Side-chain swaps in a nanobody modelled against an Actinomycetota CoA-binding protein

The site on this CoA-binding protein posed a mixed chemical problem. Its loops, strands and helices set hydrophobic side chains among charged groups and exposed backbone, so a binder had to cover the former while supplying polar partners for the latter. Binding was never measured, and every structure and outcome described here was computed.

Target sequence: MLDLVKDKRIKVAIIGATNNSSKYGYKIYKNLLSKGYSVTPINPKETIIEGIETIPSVLEMSSKPNIIDFVVPPSIALSEAKLLEENGYNNFWFQPGSESDALIKYLENTNLNYVINQCIMVETESVK

Starting nanobody: EVQLVESGGGLVQAGGSLRLSCVASGIILEGRQLAWYRQPPGNERDWVATIRNGKTYYADSVKGRFTVSRDNAKNTLYLQMNSLEPEDTATYYCWDVYDGIWGQGTLVTVSS

Predicted structure:
């Protein structure tokens, strides 16, 4: 997955995108969007960002994202990862602060492709 | 397959007007959330305008000068740009939140 983000044509879903500019869900969404990535903001709470209402779930996207980026509290990251695995999604990026010991234990018992302990904003800074 | 194709860019003198078009194929634009972004030379893409549920939203830098609209019969998103200034020089992109897809962009150059 670290090599995949070097291709700006990939689709990224941001779980936890928000209009609160102090939150990483806002910062990551805006950062990737400003770099020209195909980014969809996911938040089950109705959230308006620059006039755009967030999409409630990855399951409602018209096409499968290449990467699902989790920017949510650890318990939510775990429950969403399980739901999306059950629905055939398997490329998960967990931002610092979304991981937990429970999540890591779950991931070790799956065939998921995942990243932990890496910030997607940092890993995309050198992409031209 | 989904495609967005922008057109209508060009060279215009300051104070002039342009109308950009974004034609969609593979999706129906009616009822969707759509936006215009722009990328000034050597800079990142900045939000310009959004249309959602018949409502329009604008960046402060373009309020009162730009108007976003949609023609459902033509499956086309428009950006009417009036009172253009040199700082409006950029490549303009349309964007669909549902697929996260960009068009190829159309260049607008505003000369002083």
């Amino acid at each position: 997955m670290l090599d995949l983000v070097k291709d700006k044509r990939i689709k990224v879903a941001i779980i936890g995108a928000t209009n609160n500019s102090s939150k990483y869900g806002y910062k990551i969404y805006k950062n990737l969007l400003s770099k020209g990535y195909s980014v969809t903001p996911i938040n089950p709470k109705e959230t308006i960002i620059e006039g755009i209402e967030t999409i409630p779930s990855v399951l409602e996207m018209s096409s499968k994202p290449n990467i699902i980026d989790f920017v949510v509290p650890p318990s939510i990251a775990l429950s969403e990862a399980k739901l999306l695995e059950e629905n055939g999604y398997n490329n998960f990026w967990f931002q610092p602060g979304s991981e937990s010991d429970a999540l890591i234990k779950y991931l070790e018992n799956t065939n998921l492709n995942y990243v932990i302990n890496q910030c997607i904003m940092v890993e995309t800074e050198s992409v031209k | 397959e989904v495609q967005l194709v922008e057109s209508g860019g060009g060279l215009v003198q300051a104070g002039g007007s342009l109308r950009l078009s974004c034609v969609a194929s593979g999706i129906i634009l009616e009822g969707r959330q759509l936006a215009w972004y722009r990328q000034p030379p050597g800079n990142e893409r900045d939000w310009v305008a959004t249309i959602r549920n018949g409502k329009t939203y604008y960046a402060d830098s373009v309020k009162g000068r730009f108007t976003v609209s949609r023609d459902n019969a033509k499956n086309t998103l428009y950006l009417q740009m009036n009172s253009l200034e040199p700082e409006d020089t950029a490549t303009y992109y349309c964007w669909d939140v549902y697929d996260g897809i960009w068009g190829q962009g159309t260049l607008v150059t505003v000369s002083s």

Residues were numbered sequentially along each chain, without an antibody numbering scheme. In the starting model, the nanobody's CDR1 and CDR2 loops met the target's Glu50 to Glu53 loop, CDR3 reached target Ser38, Thr40 and Ser62, and the framework covered target Leu33 and Ser34. Each variant was made from, and compared with, the baseline, meaning the best design up to that point.

The first variant changed Asp99 to Gly and Gly100 to Tyr in CDR3. Asp99 had hydrogen-bonded to target Ser62, and the Gly100 backbone to target Ser38. Predicted affinity was far lower. No reliable binding pose emerged, so lost polar contact could not be distinguished from crowding by the new ring.

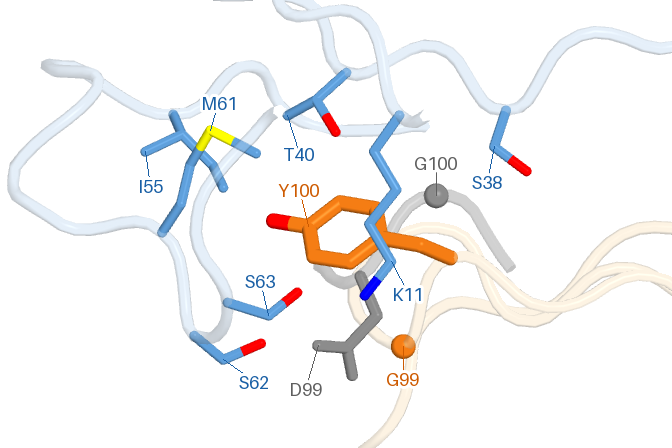
Asp99 to Gly and Gly100 to Tyr near target Ser38 and Ser62, with old side chains gray, new ones orange and target residues blue. Only one of the repeated predictions is pictured each time, with dashes for its possible hydrogen bonds; only those that persist from model to model count as bonds in the text.

In CDR2, Thr50 to Lys was paired with Arg52 to Glu. Thr50 had bonded to the backbone of target Glu50 and lain against Gly51 and Ile52, while Arg52 had bonded to the Gly51 backbone and formed a salt bridge with Glu53. The calculation strongly disfavored the pair and could not place the nanobody with confidence. Repulsion from target Glu53 was one plausible cause.

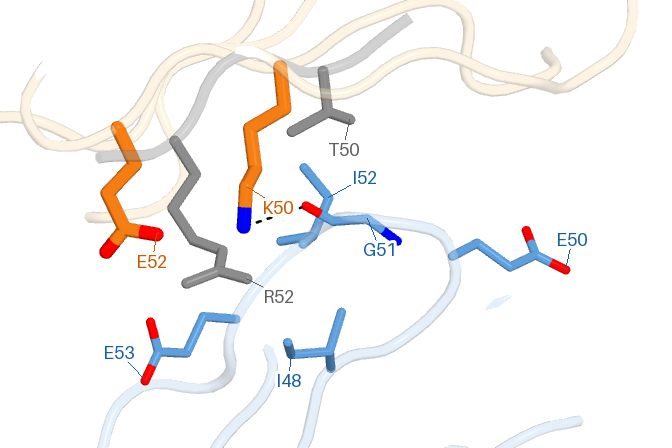
Thr50 to Lys and Arg52 to Glu beside target Glu50 to Glu53.

Another variant changed Tyr98 to Lys and Asp99 to Glu, at CDR3 positions that had touched target Ile55 and Ser62, respectively. It was a better predicted binder and became the baseline. Lys98 kept the Ile55 contact and added a backbone-to-backbone hydrogen bond with target Ser62. Glu99 still bonded to Ser62, and its backbone now reached target Lys11. The added backbone bonds may have secured the loop, although neither swap could be credited alone.

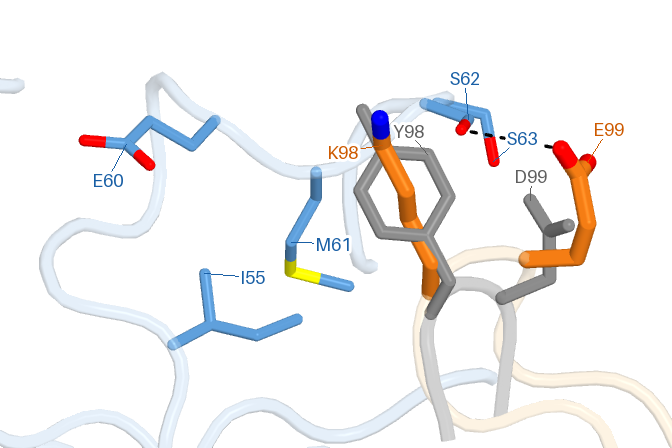
Tyr98 to Lys and Asp99 to Glu near target Ile55, Ser62 and Ser63.

Arg52 to Lys was then combined with Glu99 to Asp. Arg52 had contacted target Ile48, Gly51 and Glu53, and Glu99 target Lys11 and Ser62. This variant scored below the baseline. Lys52 formed a salt bridge with Glu53 but lost the other two partners, and the nanobody's bonds to the target Glu50 backbone disappeared. Asp99 gained bonds around target Ser62 and Ser63, which apparently did not compensate.

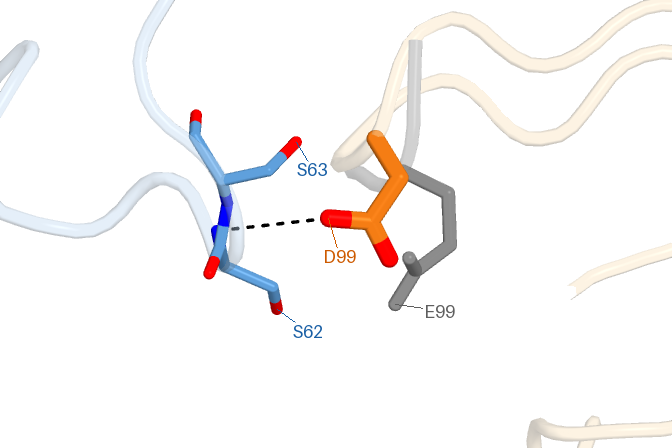
Glu99 to Asp beside target Ser62 and Ser63.

Arg52 to Glu and Gly100 to Tyr were next tested together, at positions that had touched the loop around target Glu53 and, through the backbone, target Ser38. The combination was predicted to destabilize the complex severely, and it gave no dependable pose. Like charges at one position or excess bulk at the other could have been responsible.

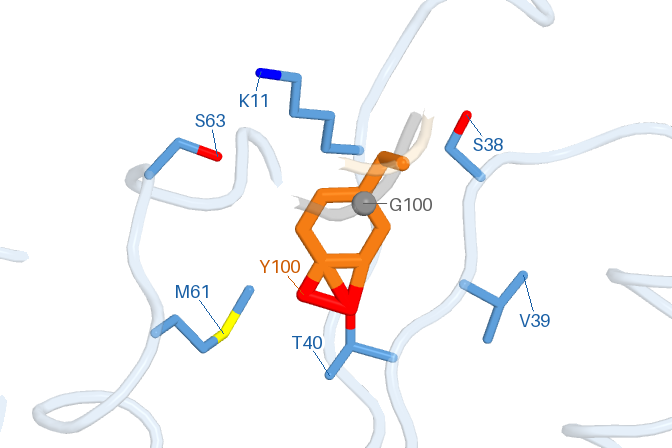
Gly100 to Tyr near target Lys11, Ser38 and Thr40.

Tyr57 to Gln in CDR2 accompanied Gly100 to His. The tyrosine had rested on target Gly51, and the glycine backbone had bonded to target Ser38. The result was a much poorer predicted binder, whose placement was uncertain. A ring at position 100 was again suspect, but the loss of aromatic packing at 57 may also have mattered.

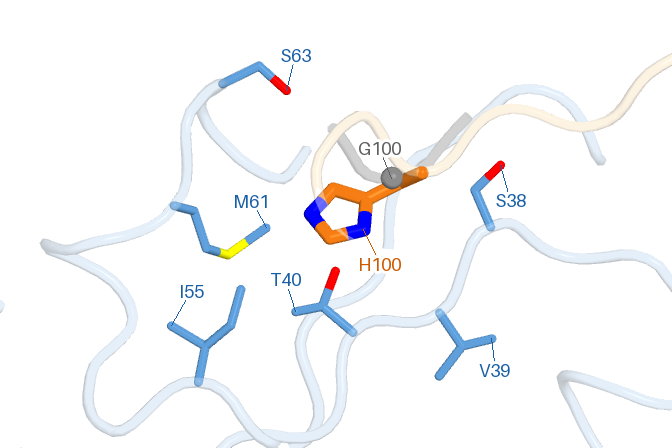
Gly100 to His near target Ser38, Val39 and Thr40.

Gln33 to Lys in CDR1 was made with Thr50 to Arg. Gln33 had lain against target Ile52 and Glu53 and bonded to the Glu53 backbone, while Thr50 had bonded to the target Glu50 backbone. Predicted affinity fell far below the baseline, with no convincing pose. Although this target loop is acidic, long cationic side chains may have fitted poorly against its backbone.

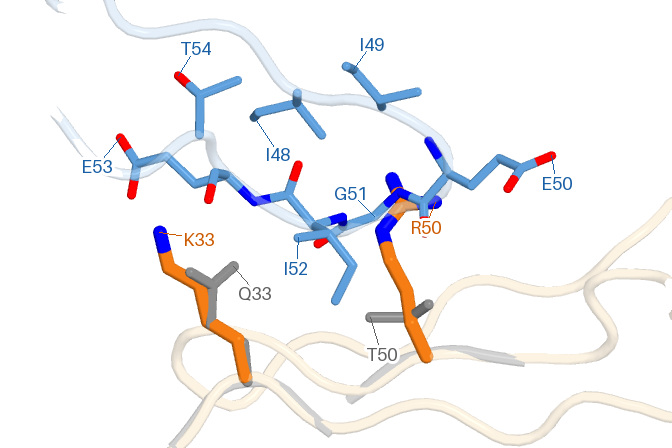
Gln33 to Lys and Thr50 to Arg, laid onto the earlier pose beside target Glu50 to Glu53.

The swaps Asn53 to Gly and Lys55 to Arg altered CDR2 residues that had made no persistent contact with the target. The calculation favored this variant, and both swaps were carried forward. Neither new residue engaged the target steadily, but nanobody Trp95 gained a hydrogen bond to target Ser38 and packing on Thr40, while Glu99 lost its bond to target Ser62. The benefit was presumably indirect, perhaps arising from the shape of CDR2.

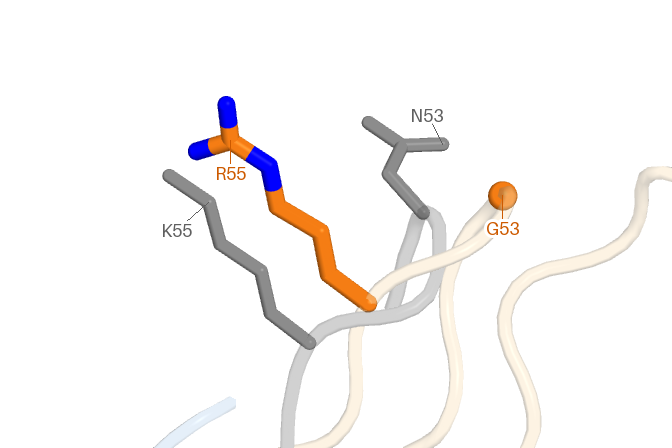
Asn53 to Gly and Lys55 to Arg, with no target residue close enough to be drawn.

Arg52 to Asn was tested alone, replacing a residue that had packed against target Glu53 and formed a salt bridge with it. Predicted affinity was higher, and this became the baseline. Asn52 hydrogen-bonded to Glu53, nanobody Arg55 took over the salt bridge, and nanobody Tyr57 gained contact with target Ile48. A shorter side chain at 52 probably left room for Arg55 to reach the carboxylate.

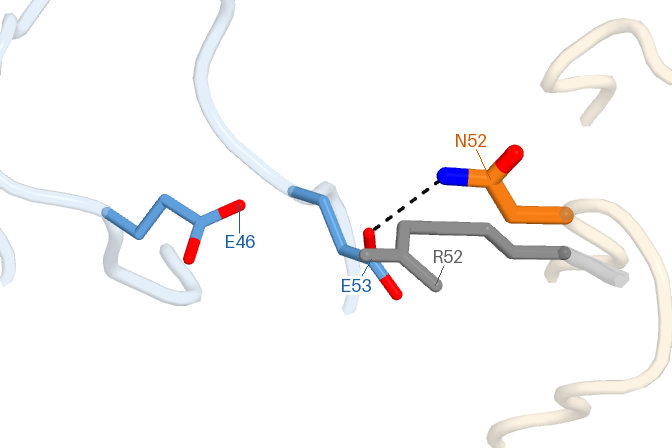
Arg52 to Asn near target Glu46 and Glu53.

Lys98 to Phe was combined with Glu99 to Asp. Lys98 had touched target Ile55 and the Ser62 backbone, and in this baseline Glu99 had formed a salt bridge with target Lys11 and backbone bonds to Lys11 and Ser63. The variant scored far below the baseline. Phe98 kept only the Ile55 contact, and Asp99 bonded to Ser62 and Ser63 while losing Lys11. The shorter acid may have been less able to reach the lysine, though the phenylalanine could have shared the blame.

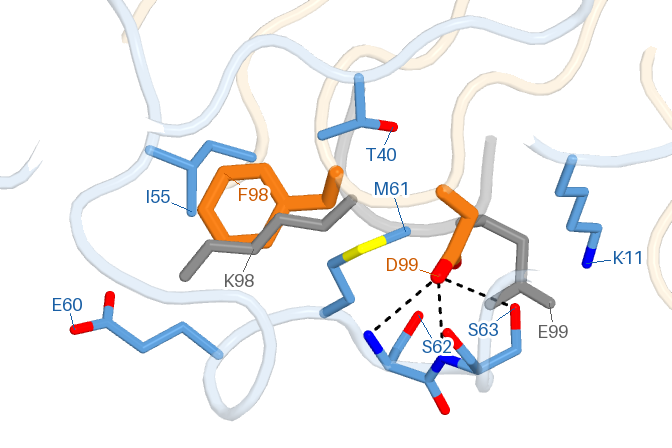
Lys98 to Phe and Glu99 to Asp near target Lys11, Ile55, Ser62 and Ser63.

Arg55 to Pro replaced the CDR2 residue that had formed the salt bridge with target Glu53. This single swap was strongly disfavored by the calculation. Proline made no lasting target contact, and neighboring contacts shifted. Loss of the charge pair was a likely cause, possibly compounded by proline's constraint on the backbone.

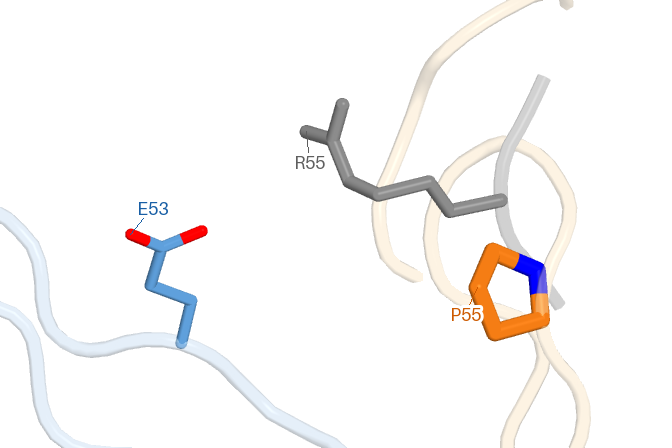
Arg55 to Pro near target Glu53.

Asn52 to Ala removed the amide that had hydrogen-bonded to target Glu53. Predicted affinity was essentially unchanged, and Asn52 was retained. Alanine still lay against Glu53 without bonding to it, which suggested that compactness mattered more here than the hydrogen bond.

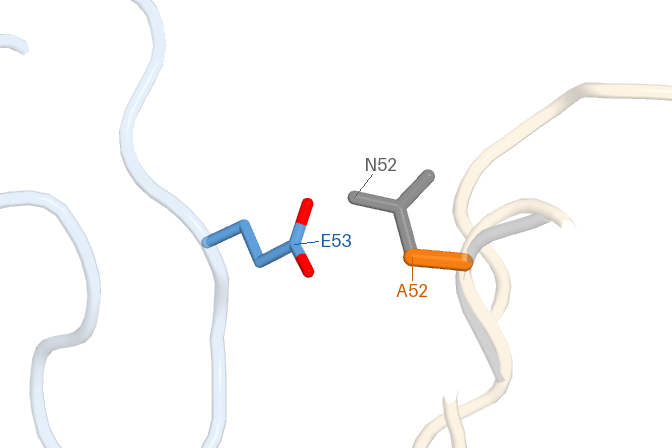
Asn52 to Ala beside target Glu53.

In CDR1, Arg32 to Ser was paired with Gln33 to Val. Arg32 had hydrogen-bonded to target Ser62, and Gln33 to the target Glu53 backbone. A much poorer predicted binder resulted. Ser32 had no steady partner, and Val33 only packed against target Ile52. Hydrophobic contact seemed an inadequate substitute for the lost polar bonds.

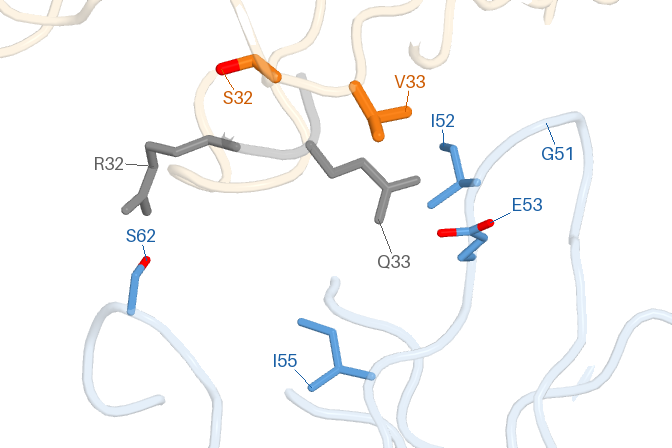
Arg32 to Ser and Gln33 to Val near target Ile52, Glu53 and Ser62.

Thr50 to Phe and Asn52 to His replaced residues that had bonded to the target's Gly51 backbone and to Glu53, respectively. The calculation heavily disfavored the variant and found no trustworthy pose. The rings may have been too large for a surface lying so close to the target loop.

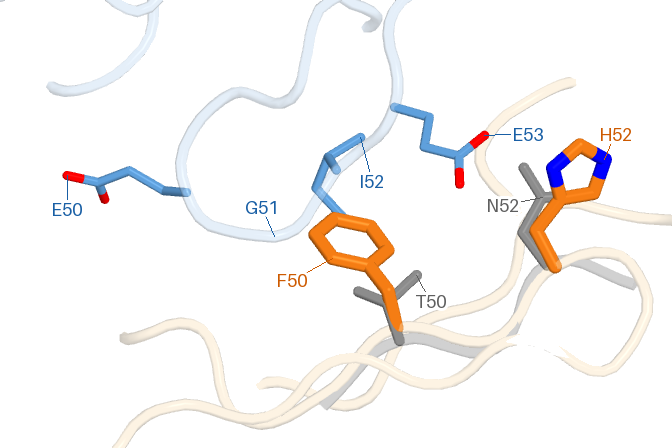
Thr50 to Phe and Asn52 to His, laid onto the earlier pose beside target Gly51 to Glu53.

Arg55 to Lys was combined with Gly100 to Asn, at the positions that had paired with target Glu53 and bonded to target Ser38. Predicted affinity was much lower. Lys55 preserved the salt bridge, and Asn100 bonded to target Thr40 and the backbone of Val12, Ser38 and Val39. However, the bonds from nanobody Arg45, Trp95 and Trp102 to target Ser34, Ser38 and Gly36, respectively, were lost. The added side chain may have displaced these neighbors, although its effect was not isolated.

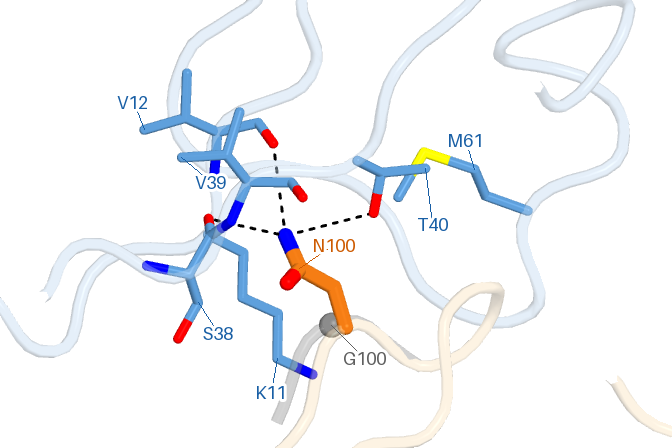
Gly100 to Asn among target Lys11, Val12, Ser38, Val39 and Thr40.

Glu99 to Lys reversed the charge of the residue that had engaged target Lys11 and Ser63. On its own, this swap was predicted to destabilize the complex greatly. Lys99 lay against target Ser62 and Ser63 and kept the backbone bond to Ser63, but lost all contact with Lys11, consistent with repulsion replacing attraction.

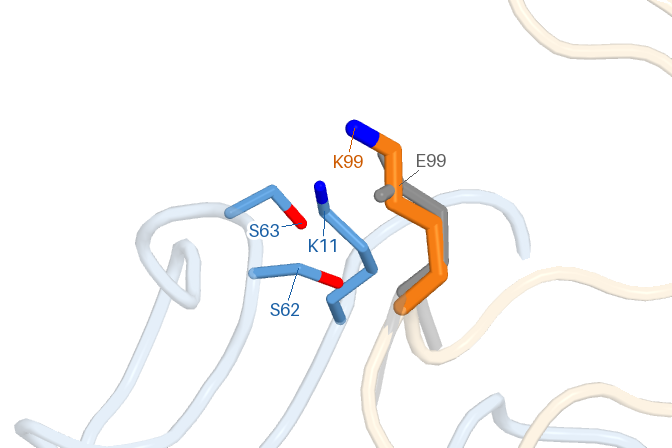
Glu99 to Lys near target Lys11, Ser62 and Ser63.

Thr50 to Asp was paired with Glu99 to Thr, replacing the partners of the target's Gly51 backbone and of Lys11 and Ser63. The variant scored far below the baseline. The nanobody adopted a different pose, in which Asp50 formed a salt bridge with target Lys64 and Thr99 only grazed target Leu4. An acid facing the acidic loop, together with the loss of the Lys11 pairing, may have undermined the original arrangement.

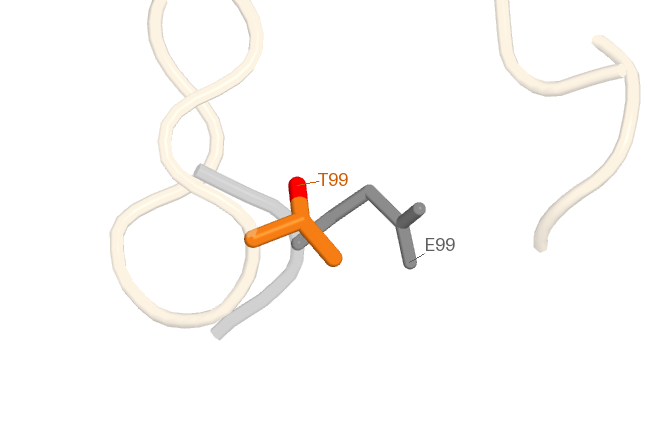
Glu99 to Thr, with the earlier binder laid onto the new pose and no target residue close enough to be drawn.

The best design overall carried Arg52 to Asn, Asn53 to Gly, Lys55 to Arg, Tyr98 to Lys and Asp99 to Glu. It was a far better predicted binder than the starting nanobody, and its interface was modelled with confidence.

Final nanobody: EVQLVESGGGLVQAGGSLRLSCVASGIILEGRQLAWYRQPPGNERDWVATINGGRTYYADSVKGRFTVSRDNAKNTLYLQMNSLEPEDTATYYCWDVKEGIWGQGTLVTVSS

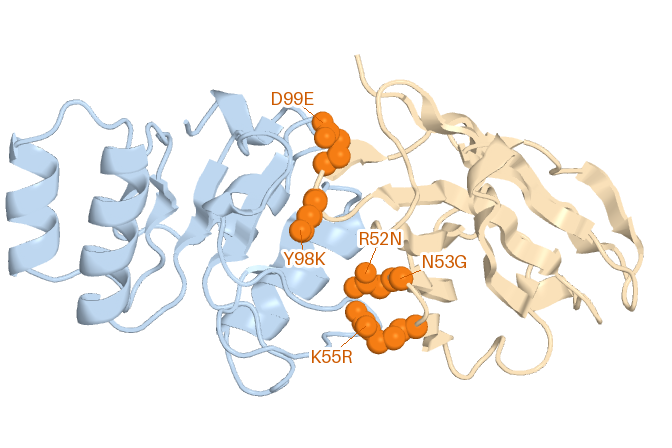
The final complex, with the target pale blue, the nanobody pale orange and side chains that differ from the start as orange spheres.

The predictions favored a binder with complementary charges at two sites: Glu99 opposite target Lys11, and Arg55 opposite target Glu53, with a compact Asn or Ala at nanobody position 52. Along the target's Glu50 to Glu53 loop, the preferred design kept Gln33 and Thr50 as polar partners for the backbone and Tyr57 for packing. Its CDR3 made backbone hydrogen bonds from Val97, Lys98 and Gly100 to target Thr40, Ser62 and Ser38. Nanobody Tyr37, Trp47, Trp95 and Trp102 supplied aromatic packing around target Leu33 and Ile52, but were never varied.

The clearest swaps to avoid, each disfavored alone, were Lys at 99 and Pro at 55. Any side chain tried at 100, large or charged residues at 50, Glu at 52 and loss of the CDR1 hydrogen bonds also accompanied much lower predicted affinity, although these were tested only in combination.